Nanobody substitutions against a staphylococcal DUF1659 protein

The target is a DUF1659 domain-containing protein from Staphylococcus, possibly a single domain of it, with this sequence: MNTKQVALILTQNIITPEGKTSKSTRKINQLNPDATNDDLRRFATIIETLTGEHYDQVEVVKTSIISM

The site considered here is a helical stretch of the target and the mostly loop residues on either side. The binder is a 123-residue nanobody, and numbering runs sequentially along each chain, with no antibody scheme applied.

The starting design is: EVQLVESGGGLVQPGGSLRLSCAASGFTFSDYHMSWVRQAPGKGLEWIGTIFVGGTIFYNPSLKSLVTISRDNSKNTLYLQMNSLRAEDTATYYCAAQSALRPHRSGNGFDYWGQGTTVTVSS

Here is the predicted structure of the unmutated complex.
Amino acid sequence: MNTKQVALILTQNIITPEGKTSKSTRKINQLNPDATNDDLRRFATIIETLTGEHYDQVEVVKTSIISM
Amino acid sequence: EVQLVESGGGLVQPGGSLRLSCAASGFTFSDYHMSWVRQAPGKGLEWIGTIFVGGTIFYNPSLKSLVTISRDNSKNTLYLQMNSLRAEDTATYYCAAQSALRPHRSGNGFDYWGQGTTVTVSS
Repeated sequence: MNTKQVALILTQNIITPEGKTSKSTRKINQLNPDATNDDLRRFATIIETLTGEHYDQVEVVKTSIISM
Repeated sequence: EVQLVESGGGLVQPGGSLRLSCAASGFTFSDYHMSWVRQAPGKGLEWIGTIFVGGTIFYNPSLKSLVTISRDNSKNTLYLQMNSLRAEDTATYYCAAQSALRPHRSGNGFDYWGQGTTVTVSS
């Protein structure tokens, strides 16, 4: 499998002004296709630092080329 | 007495190129993930990219075609090459370091920040 693109979806559960729980997501595309899961976890931590957000869920989306 | 010192900023014309350096001292540079972050006047912090100790580089997708990050551990120096500069790239550019030796869940914030170097892109 030849991974072409990697993206992260970073999700935080937040309390709305109305008192309800809601989900807020941030998607970061075109990440390094050679990234390890440790790299991706570290990256999510860096984004938390820069934004002040805390992520409850980190999803990895990988796109690969499949030969015909 | 940890220091991160950015240099190489200045005035550049649109379409120009600029290479910034971040010289590190007072810590074991090769044990740190290194990031470039910028702040345009009146704006918040914008992440540019990160080079991890293992060599993997992540870029902000909106800037990926314009920038190249590298590091030279033998010189304790982080680099940012910027090309095809535009007026919107006018900002103060900071380097920042985060220890790779701490668990990622306990590493809140960057351990060290530089003072910044200012880049102005103007005709």

All structures and binding changes come from a computational model that evaluates predicted interfaces, and none is measured.

The first candidate, Phe52His/Leu101Ile in the binder's CDR2 and CDR3 loops, is predicted to impair binding relative to the starting design. Neither design can be placed reliably on the target, so contacts cannot explain the difference.

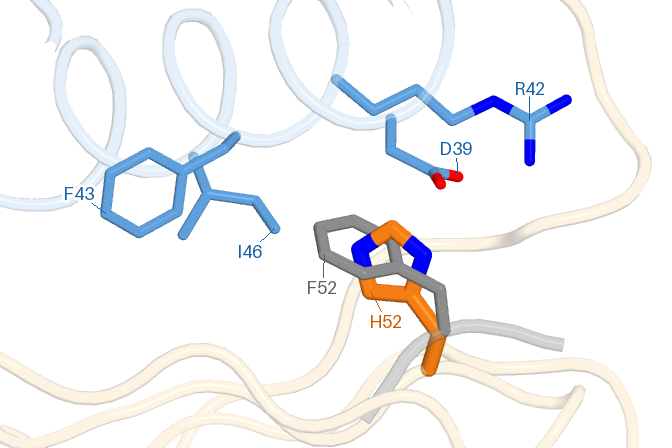
Phe52His is shown with target Asp39, Arg42, Phe43 and Ile46, with the old side chain gray, the new one orange and target residues blue. The close-ups each come from a single predicted structure, whose polar contacts are dashed; only those that persist from model to model count as bonds in the text.

With Phe52Pro/Gln98Met/Gly109Asn, the modelled interaction gets weaker. Adding proline to CDR2 and removing glycine from CDR3 could restrict both loops, but the binding geometry is too uncertain to establish a cause.

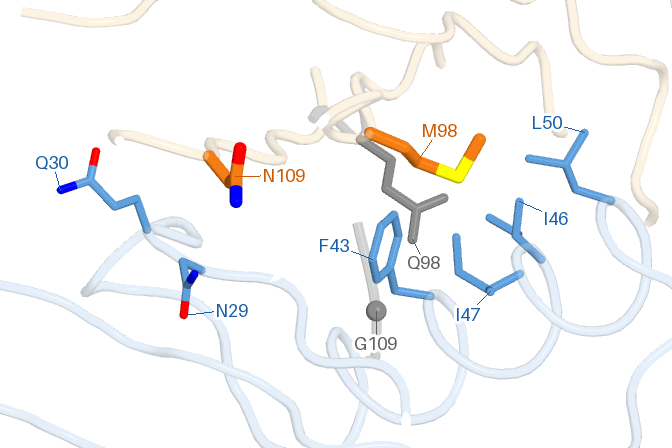
Gln98Met and Gly109Asn appear with target Asn29, Gln30, Phe43, Ile46, Ile47 and Leu50, with the old binder laid onto the new pose.

Phe58Trp/Ser99Asp/Asn108His is computed to be unfavorable. It enlarges an aromatic side chain in CDR2 and alters two polar ones in CDR3, and the nanobody still has no dependable placement.

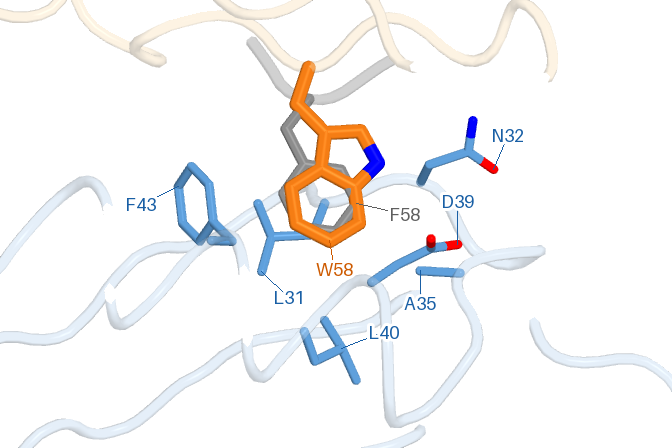
Phe58Trp is shown with target Leu31, Asn32, Ala35, Asp39, Leu40 and Phe43.

The CDR2 candidate Thr50Val/Phe52His is less likely to bind, by the model. It removes a hydroxyl at one position and makes the ring more polar at the other, with no trustworthy contacts to interpret.

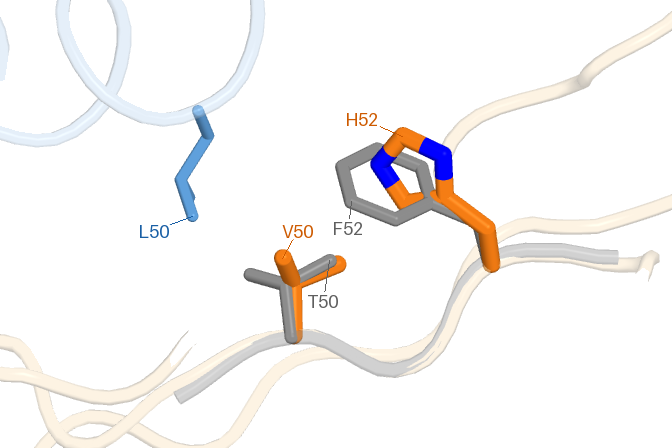
Thr50Val and Phe52His appear with target Leu50, with the old binder laid onto the new pose.

His33Trp, alone in CDR1, is predicted to impair binding. The larger ring offers more surface for burial, yet the docking remains unresolved.

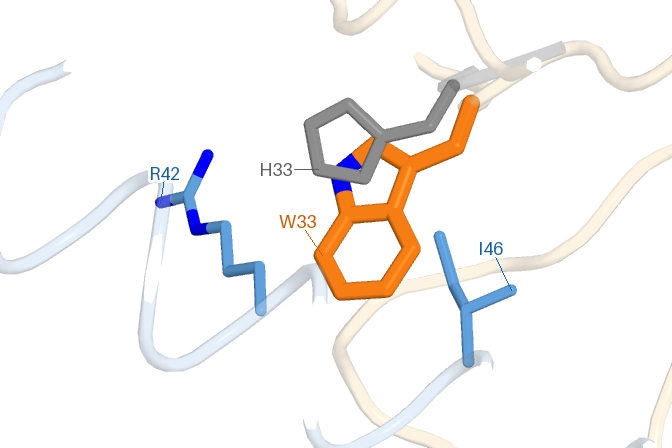
His33Trp is shown with target Arg42 and Ile46.

Phe52Asp/Ile57Pro weakens the modelled interaction. Two hydrophobic CDR2 residues give way to a charge and a backbone constraint, and how they would meet the target is unclear.

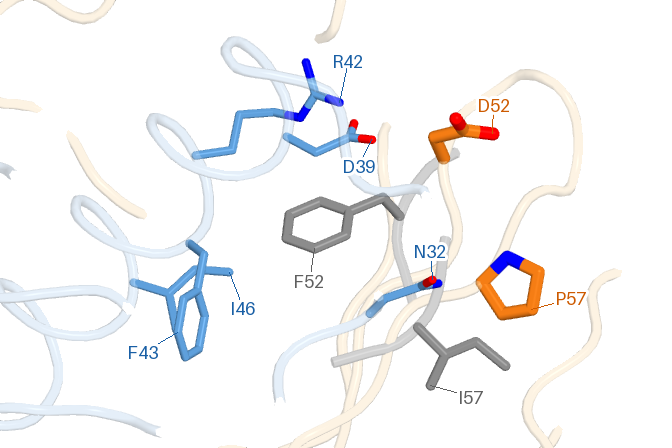
Phe52Asp and Ile57Pro appear with target Asn32, Asp39, Arg42, Phe43 and Ile46.

Ile57Gln/Gly109Tyr leaves predicted binding about the same. An amide in CDR2 and an aromatic ring in CDR3 do not settle the pose, and the starting design remains the running best.

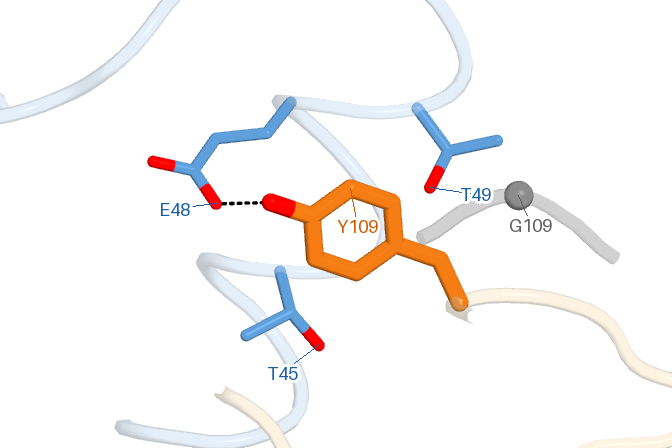
Gly109Tyr is shown with target Thr45, Glu48 and Thr49.

Phe52Tyr is computed to be unfavorable. Here the loss can be assigned to a single added hydroxyl, although no reliable interface shows why.

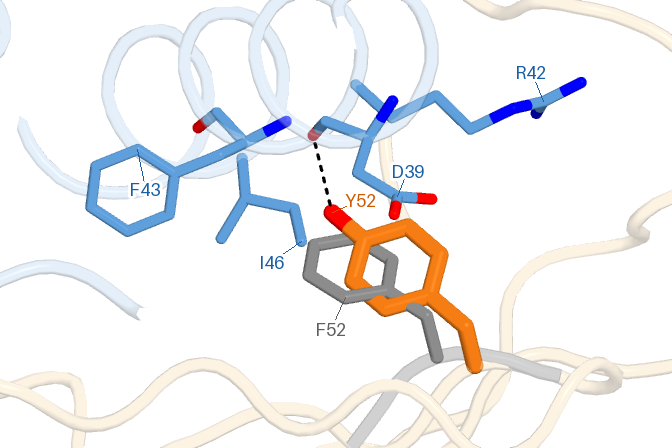
Phe52Tyr is shown with target Asp39, Arg42, Phe43 and Ile46.

Phe58Leu is predicted to improve binding greatly and becomes the running best. The nanobody now takes a well-defined position, with Leu58 of CDR2 resting against target Leu31, Asn32 and Phe43, where the loop lies beside the helix. Leucine keeps the hydrophobic character of phenylalanine in a smaller, branched shape, which may fit this recess better than a flat ring. The earlier loss with Trp58 agrees with that reading, though that candidate has other substitutions too.

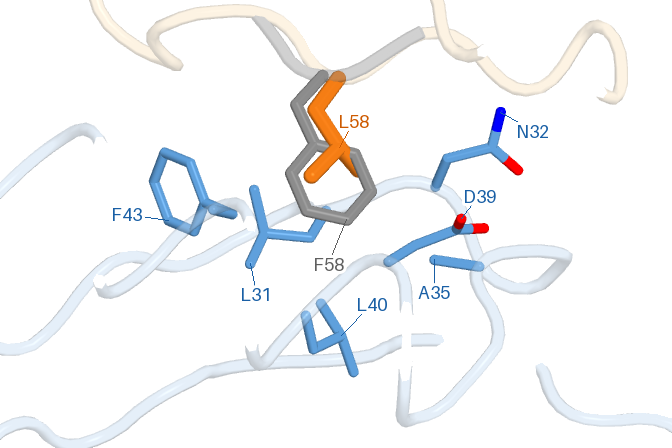
Phe58Leu is shown with target Leu31, Asn32, Ala35, Asp39, Leu40 and Phe43.

On the Leu58 background, Thr50Met/Phe52Lys makes the modelled interaction much weaker. In the running best, binder Thr50 sits against target Ile46 and binder Phe52 against target Asp39. With long, flexible side chains at both CDR2 positions, the placement becomes uncertain. Crowding at 50 or loss of the ring at 52 could be responsible.

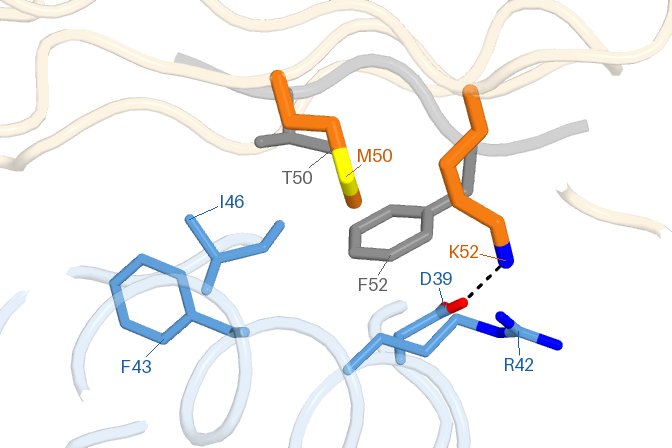
Thr50Met and Phe52Lys appear with target Asp39, Arg42, Phe43 and Ile46.

Phe52Arg/Tyr59Phe is far less likely to bind, by the model, and has no reliable pose. Binder Tyr59 only grazes target Leu31 beforehand, so suspicion falls more on position 52, without proof. A positive charge near target Asp39 looks attractive, but neither the lysine nor the arginine candidate supports trading the ring for a possible salt bridge.

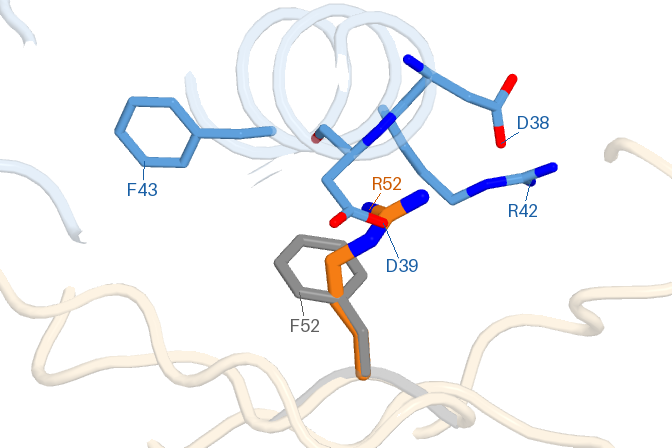
Phe52Arg appears with target Asp38, Asp39, Arg42 and Phe43, with the variant laid onto the earlier design's pose.

Ser99Asp/His104Pro, in CDR3, is computed to be favorable, and both substitutions are carried forward. Position 99 keeps its backbone hydrogen bond to target Arg42. Pro104 gives up the histidine's hydrogen bond to target Arg41 but still lies against Arg41 and Arg42. Aspartate may complement this positive patch while proline steadies the loop, but their contributions cannot be separated.

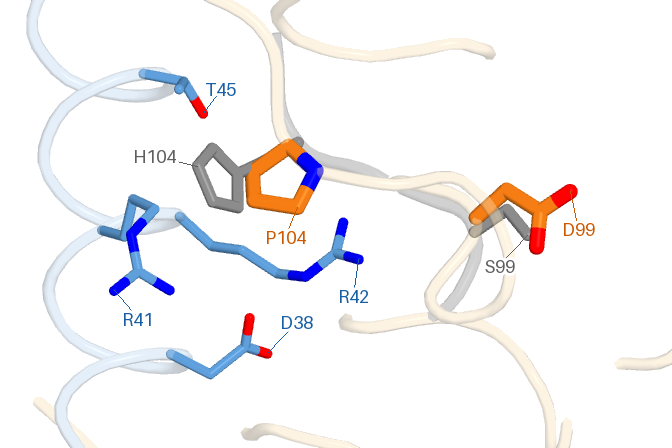
Ser99Asp and His104Pro are shown with target Asp38, Arg41, Arg42 and Thr45.

With Arg102Lys/Asn108Lys, also in CDR3, the modelled interaction gets stronger, giving a new running best. Lys102 retains the backbone hydrogen bond to target Arg42. Lys108 brushes target Thr45 and Thr49, where asparagine brushes only Thr49, and binder Thr50 eases away from target Ile46. These small shifts do not explain the gain.

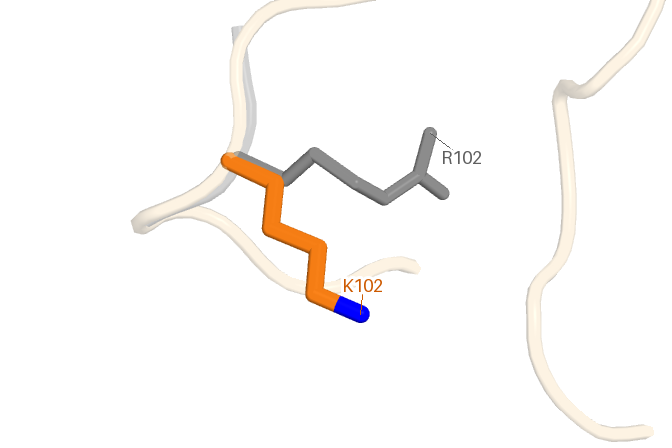
Arg102Lys is shown with no target residue close enough to be drawn.

Thr50Ile/Leu58Pro/Gly107Ala is predicted to impair binding severely, and the docking becomes unreliable. It replaces the leucine that meets target Leu31, Asn32 and Phe43, and enlarges the side chain near target Ile46. It also adds a methyl group at binder Gly107, whose backbone hydrogen-bonds to target Glu48 and Thr49. Losing Leu58 is a plausible cause, but disturbing the CDR3 backbone could matter too.

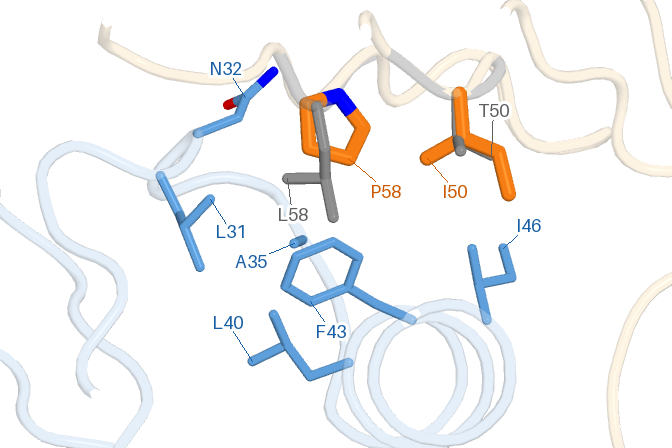
Thr50Ile and Leu58Pro appear with target Leu31, Asn32, Ala35, Leu40, Phe43 and Ile46, with the variant laid onto the earlier design's pose.

Thr50Tyr/Asp99Glu/Pro103Gly is computed to be strongly unfavorable. Beforehand, binder Thr50 and Pro103 make only light contact with target Ile46 and Arg42 respectively, and binder Asp99 has its backbone bond to Arg42. Afterward, no contacts can be trusted. Tyrosine may be too bulky for the space, and glycine may loosen CDR3.

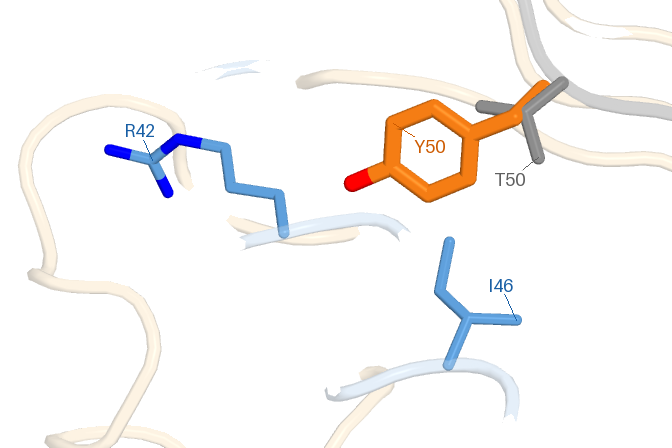
Thr50Tyr is shown with target Arg42 and Ile46.

Thr56Val/Ser106Pro/Phe110Leu is predicted to improve binding and is kept. In CDR2, Val56 adds target Asp34 to the threonine's contacts with Asn32 and Ala35. In CDR3, Leu110 holds on to target Ile46 and Leu50 and also reaches Thr49. Pro106 loses the serine's hydrogen bonds to target Glu48 and His54, and only skims those residues and Thr45. Binder Thr50 settles back against target Ile46. Closer packing and a stiffer loop may outweigh the lost bonds, though no single substitution can take the credit.

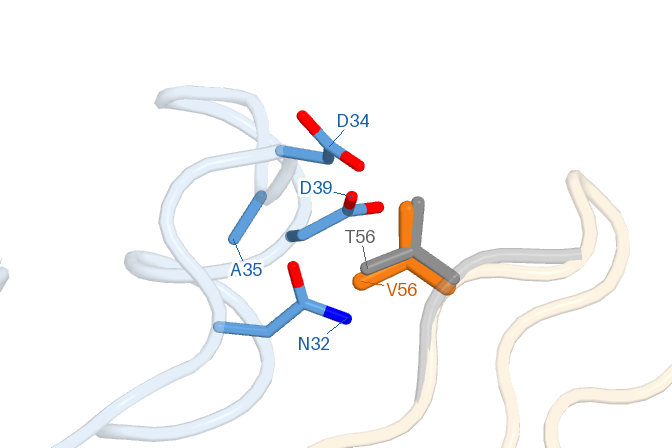
Thr56Val is shown with target Asn32, Asp34, Ala35 and Asp39.

The best design overall carries Thr56Val/Phe58Leu/Ser99Asp/Arg102Lys/His104Pro/Ser106Pro/Asn108Lys/Phe110Leu. It is predicted to bind far better than the starting design, through a confidently modelled interface.

Its sequence is: EVQLVESGGGLVQPGGSLRLSCAASGFTFSDYHMSWVRQAPGKGLEWIGTIFVGGVILYNPSLKSLVTISRDNSKNTLYLQMNSLRAEDTATYYCAAQDALKPPRPGKGLDYWGQGTTVTVSS

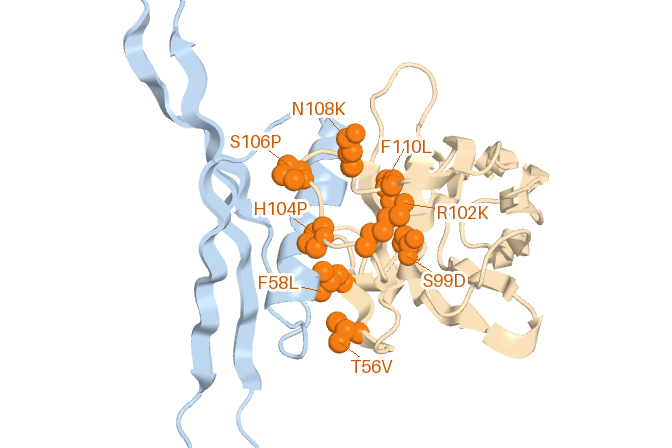
The whole final complex is shown with the target pale blue, the binder pale orange and the side chains that differ from the start as orange spheres.

Against this target, the predictions favor a binder that covers the hydrophobic face of the helix and the adjoining loop. The clearest preference is for leucine at binder position 58, against target Leu31, Asn32 and Phe43, since it is the only gain traced to one substitution. Nearby, binder Val56 offers a compact nonpolar side chain to the loop, and Ile57 makes a backbone hydrogen bond to target Asn32. Binder Leu110 and the framework residues Val37, Leu45, Trp47 and Trp113 gather around target Leu50, with Trp47 also covering target Phe43 and Ile47. These framework positions are untested, so the case for keeping them hydrophobic rests on contacts alone.

Along the polar side of the helix, the favored design relies largely on the shape of CDR3. Binder Asp99, Ala100 and Lys102 make backbone hydrogen bonds to target Arg42, which also meets binder His33, Gln98 and Pro104. Binder Gly107 bonds to target Glu48 and Thr49, and Gly109 to Thr49. Prolines at 104 and 106 are compatible with predicted gains even at the cost of hydrogen bonds.

The predictions also favor keeping a small threonine at binder position 50 and phenylalanine at 52. Every candidate that changes either fares worse in the model, although only Phe52Tyr is tested alone. With the same caution about combined substitutions, they argue against added bulk at 50, polar or charged replacements at 52, an aromatic ring or proline at 58, and, on the starting background, tryptophan at 33.